User: The target is a glycosyltransferase 28 domain protein from Sphingobium.

Target sequence: MILVTVGTQLPFDRLIRAMDALAPSLGQPVFAQVGKGKFRPRNMEWQATLEASEFDRLLNRASLIVSHAGTGTILLAQNMRKPLVIMARRSSLGEHRNDHQVATAKQMAGRPGVHVAETVDDLAPAIAIASREEVEAAIPSQREQLKAAIREFVG

Starting minibinder: SKNRFYKEFFEEFIFEAKEYVEDLEEKIEKMGGKDKKKKKKLKKYLKLMKALIKELEDLLDKGDEIDDPKAFKIMWKYVLVKQEVDIVLE

All structures and binding effects here are computed predictions, not experimental findings.

What happens with E16→A and Y45→V? Binder E16 hydrogen-bonds to target T71 and touches G70 and H100, while binder Y45 meets target V154.

Reply: The pair is predicted to be severely damaging, and no reliable binding arrangement emerges. Alanine cannot reproduce the side-chain hydrogen bonds, a plausible cause, though Y45→V may contribute. The starting sequence remains the working design.

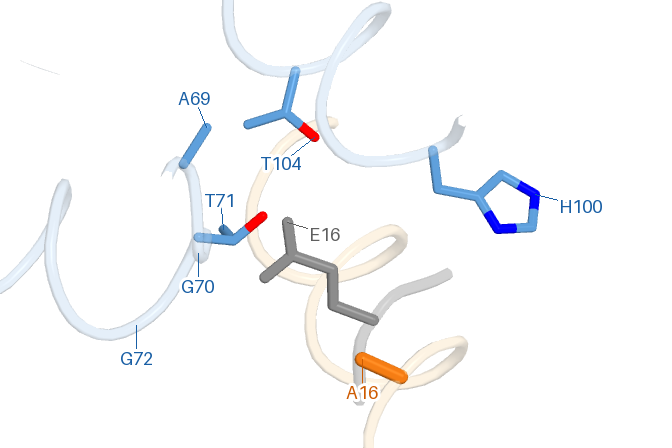
E16→A near target G70, T71 and H100, with the old side chain gray, the new one orange and target residues blue. These views use one predicted model apiece and draw its polar contacts as dashes; only those that persist from model to model count as bonds in the text.

User: What about E12→H? This first-helix glutamate hydrogen-bonds to target H100.

Reply: Predicted binding is improved. Histidine keeps that bonding and also contacts target A103, T104 and Q107, while binder F5 gains a backbone hydrogen bond to Q107. The ring probably covers this helical surface better while remaining polar. This variant becomes the working design.

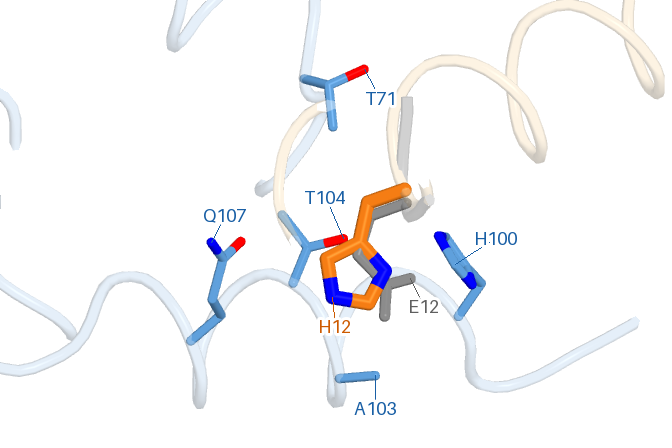
E12→H beside target H100, A103, T104 and Q107.

User: Take K41→F, Q83→W and D86→L. Binder K41 touches target V154, Q83 grazes target L76 and R143, and D86 hydrogen-bonds to target T8.

Reply: Predicted binding is much weaker, with no dependable placement of the binder, so the variant is dropped. Leucine cannot make the bond to T8 and tryptophan may crowd the interface, but the causes cannot be separated.

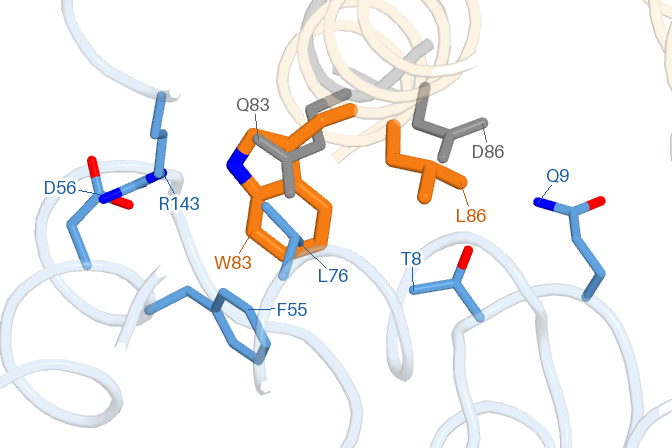
Q83→W and D86→L near target T8, Q9, L76 and R143.

User: And Y20→A with F72→T? These binder rings rest against target Q9 and L75, respectively.

Reply: The predicted effect is negative. A20 has no lasting target contact, T72 only brushes L75, and binder F5 loses target Q107. Smaller side chains probably leave these surfaces uncovered. Both rings stay.

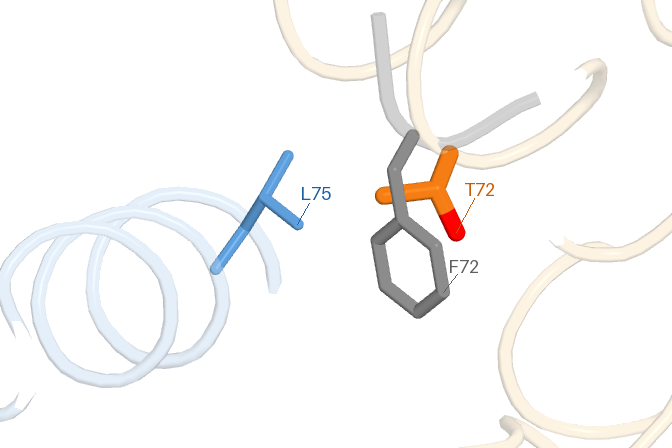
F72→T beside target L75.

User: Consider F9→L, F13→L and Y45→H. Binder F9 contacts target T71, I74 and M108, F13 meets T71, and Y45 touches I150 and V154.

Reply: This combination is predicted to be strongly deleterious and is discarded. Both leucines keep their partners and add target L75, but H45 disengages, the binder shifts, and its F5 leaves target Q107. The aromatic shapes may help seat the binder, though no substitution is isolated.

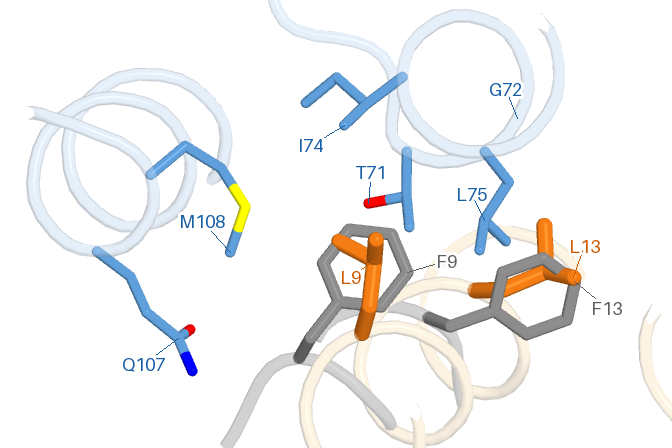
F9→L and F13→L near target T71, I74, L75 and M108.

User: How do E8→L and F13→Y fare? Binder E8 lies against target Q107, and F13 against T71.

Reply: Predicted binding is sharply reduced, so neither is kept. L8 scarcely reaches Q107, while Y13 still meets T71. Leucine may suit the polar glutamine poorly, or the added hydroxyl may be hard to accommodate, but the contacts do not explain so large a drop.

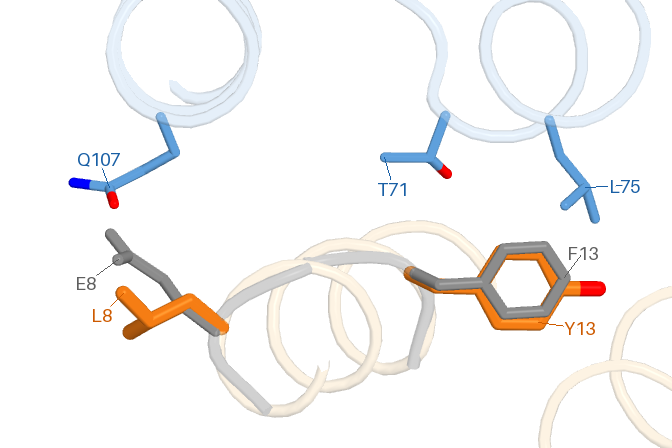
F13→Y and E8→L near target T71, L75 and Q107.

User: What of E16→D, E65→N and W76→L? Binder E16 bonds to target T71, E65 sits in a loop without lasting target contact, and W76 touches target L75, L76 and N79.

Reply: Together they are predicted to be advantageous, and all enter the working design. D16 still hydrogen-bonds to the side chain and backbone of target T71, N65 stays unengaged, and the new leucine meets target L146. Binder I87 also gains target E51. The shorter acid may hold its bonds with less flexibility, and leucine may fit the nonpolar surface better, but credit belongs to the set.

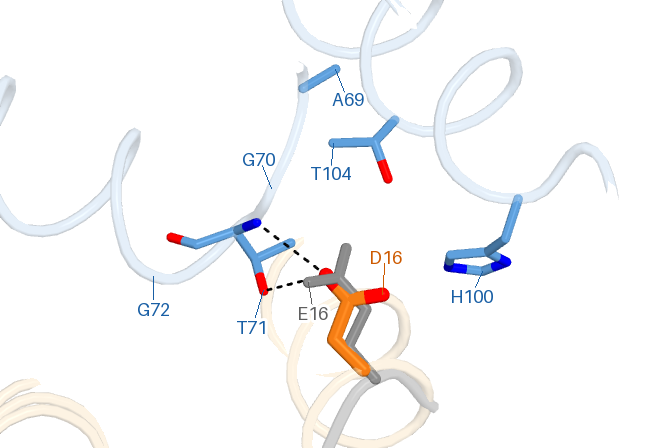
E16→D near target G70, T71 and H100.

User: Suppose we make F9→L, F15→H and L76→H. Binder F9 contacts target T71, I74, L75 and M108, F15 meets N98 and H100, and binder L76 touches target L146.

Reply: Predicted binding is weaker, and the working design stands. L9 retains only L75 and M108, H15 disengages, and H76 turns to hydrogen-bond with target D56. The binder shifts, and its H12 loses the bond to target H100. The new polar contacts apparently fail to repay the lost packing.

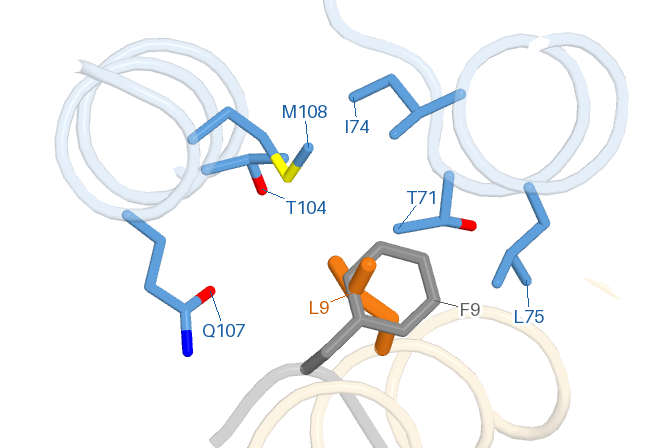
F9→L near target T71, I74, L75 and M108.

User: What does D23→N do? Binder D23 forms a salt bridge with target R97.

Reply: It is predicted to be neutral and is not adopted. Uncharged N23 loses the bridge and just skims target Q9, while binder E19 loses packing against R97. The bridge seems dispensable in this setting.

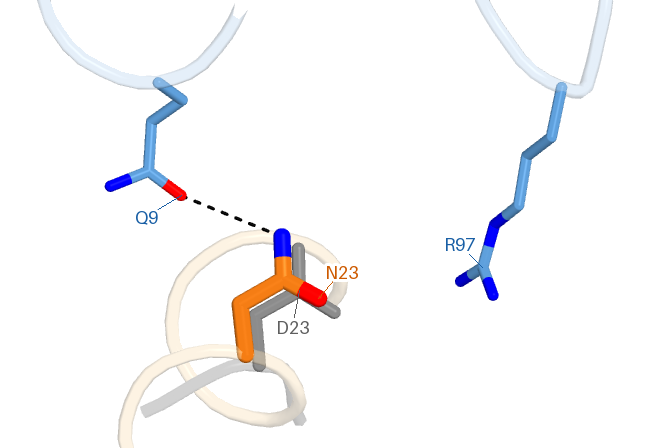
D23→N near target Q9 and R97.

User: And F9→Q? The binder's ring sits among target T71, I74, L75 and M108.

Reply: The predicted effect is strongly negative, so F9 stays. Glutamine keeps only M108, binder F5 loses target Q107, and binder E19 loses its bond to target H96. This mostly nonpolar patch probably needs a broad hydrophobic ring, consistent with both variants carrying leucine here.

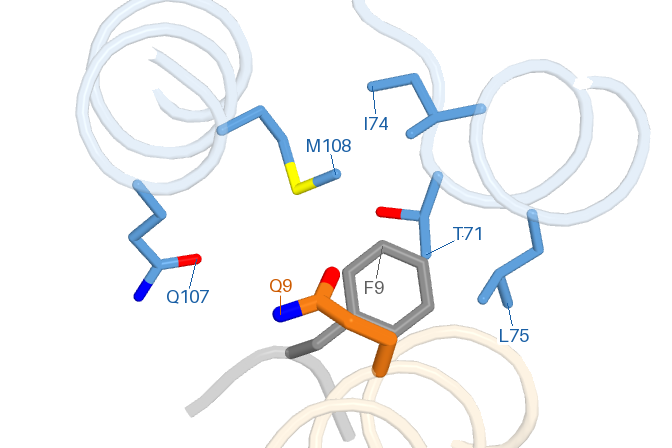
F9→Q near target T71, I74, L75 and M108.

User: How about F13→N with E84→S? Binder F13 touches target T71, and E84 forms a salt bridge with target R151.

Reply: Predicted binding is greatly reduced, and the pair is rejected. N13 gains a hydrogen bond to T71, but S84 loses the bridge and only grazes target I150. The binder shifts, pulling its F5 off target M108 and R111. Phenylalanine may fit position 13 especially well, although each replacement has come with other changes.

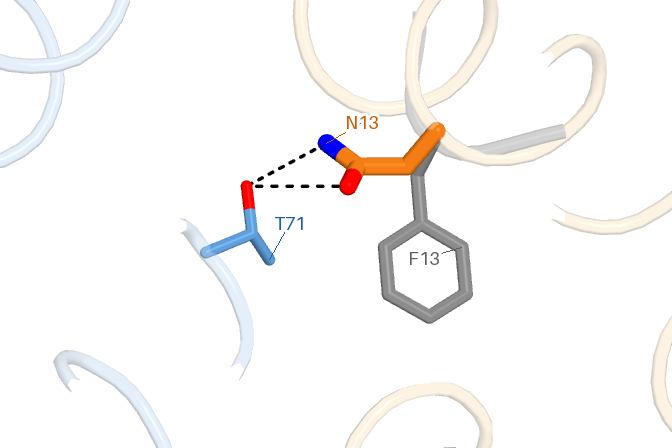
F13→N beside target T71, with the old binder overlaid on the new pose.

User: What follows from K82→E? Binder K82 makes only glancing contact with target T8.

Reply: The charge reversal is predicted to be tolerated, without gain, so K82 remains. E82 has no persistent target contact, and a few contacts lapse elsewhere. The position is probably too peripheral to matter much.

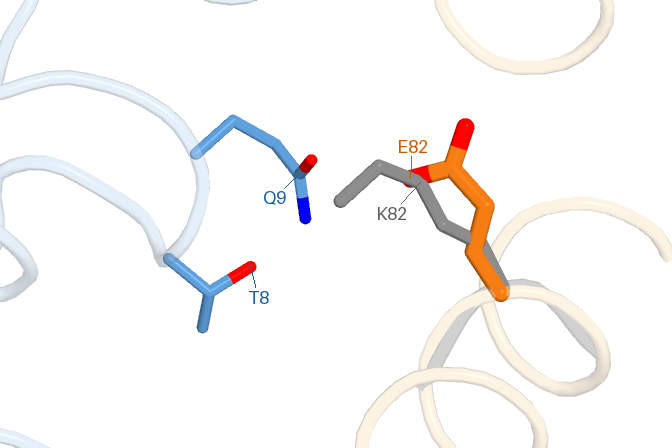
K82→E near target T8 and Q9.

User: Now take K73→A and I87→Y, both in the binder's third helix. K73 has no lasting target contact, while I87 touches target E51 and A52.

Reply: Predicted binding is stronger, making this the working design. A73 meets target L146, and Y87 lies against E51. Binder F5, F9 and F72 gain target A138, I139 and P140, respectively, though some other contacts fade. Removing the long, charged lysine may let this target loop settle closer, but tyrosine could also contribute.

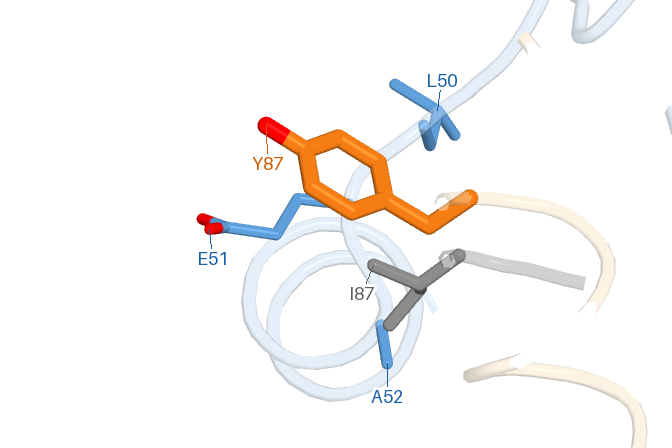
I87→Y beside target L50, E51 and A52.

User: What about M49→G, E55→K and D86→N? Binder M49 and E55, in the second helix, have no lasting target contacts, while D86 hydrogen-bonds to target T8 and Q9.

Reply: These are predicted to be damaging and are left out. G49 and K55 remain unengaged, N86 bonds only to T8, and contacts with target A138 and I139 are lost. The missing Q9 bond could matter, as could glycine loosening the helix.

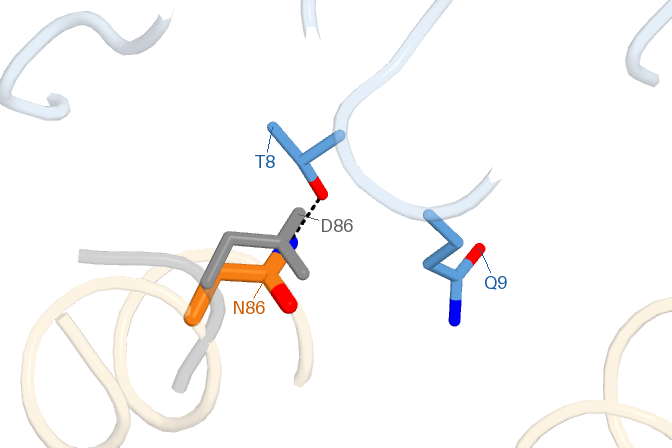
D86→N near target T8 and Q9.

User: How does D23→N behave in this working design, where binder D23 still pairs with target R97?

Reply: Here predicted binding is reduced, so D23 stays. N23 makes no lasting contact, and binder F5 and F9 lose target A138 and I139, although binder E84 regains its bridge to target R151. Since the same substitution was predicted neutral earlier, the value of the R97 bridge seems to depend on the surrounding design.

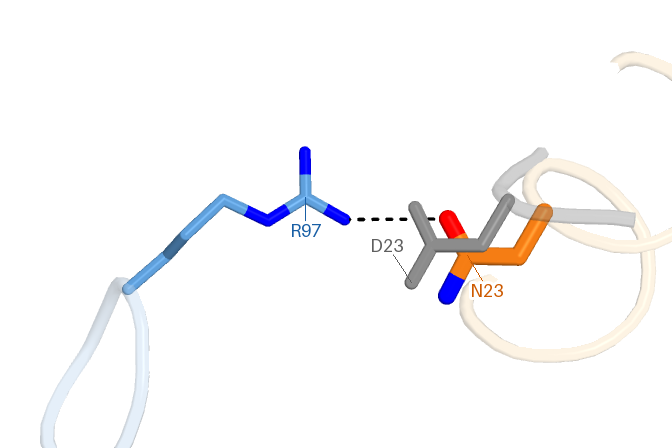
D23→N beside target R97.

User: And K2→E? This lysine near the binder's N-terminus has no persistent target contact.

Reply: It is predicted to be deleterious and is not retained. E2 forms a salt bridge with target R111, but binder F5, F9 and F72 lose their contacts with target A138, I139 and P140, respectively. The bridge may draw the binder away from more useful packing.

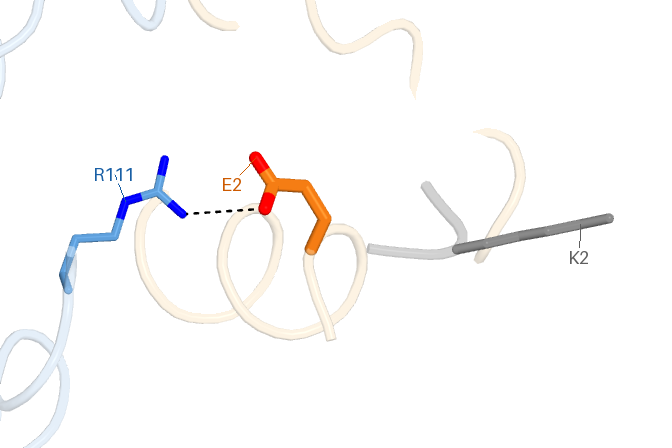
K2→E beside target R111, with the old binder overlaid on the new pose.

User: Which design is best overall, and what does this target want?

Reply: The best carries E12→H, E16→D, E65→N, K73→A, W76→L and I87→Y. Its predicted binding is much stronger than the starting design's, with a confidently modelled interface.

Final sequence: SKNRFYKEFFEHFIFDAKEYVEDLEEKIEKMGGKDKKKKKKLKKYLKLMKALIKELEDLLDKGDNIDDPKAFAIMLKYVLVKQEVDYVLE

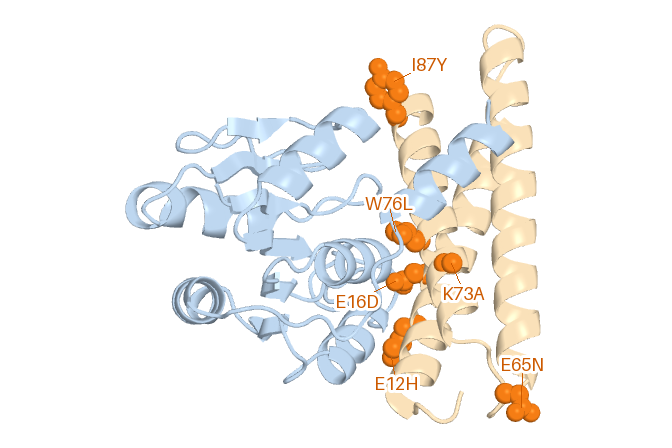
The final complex, with the target pale blue, the binder pale orange and side chains that differ from the start as orange spheres.

On the binder's first helix, the predictions most clearly favor phenylalanine at 9 against target I74, L75 and M108, and histidine at 12 along target H100 to Q107. They also support keeping F5 near target Q107, F13 and an acidic residue at 16 against target T71, and E19 and D23 facing target R97.

On the third helix, where the evidence comes from combined substitutions, they favor nonpolar F72, A73 and L76 toward target I139, P140 and L146, with D86 bonding to target T8 and Q9 and Y87 beside target E51.

They disfavor shrinking the interface rings or making them polar, and adding hydrogen bonds or salt bridges at the expense of existing packing.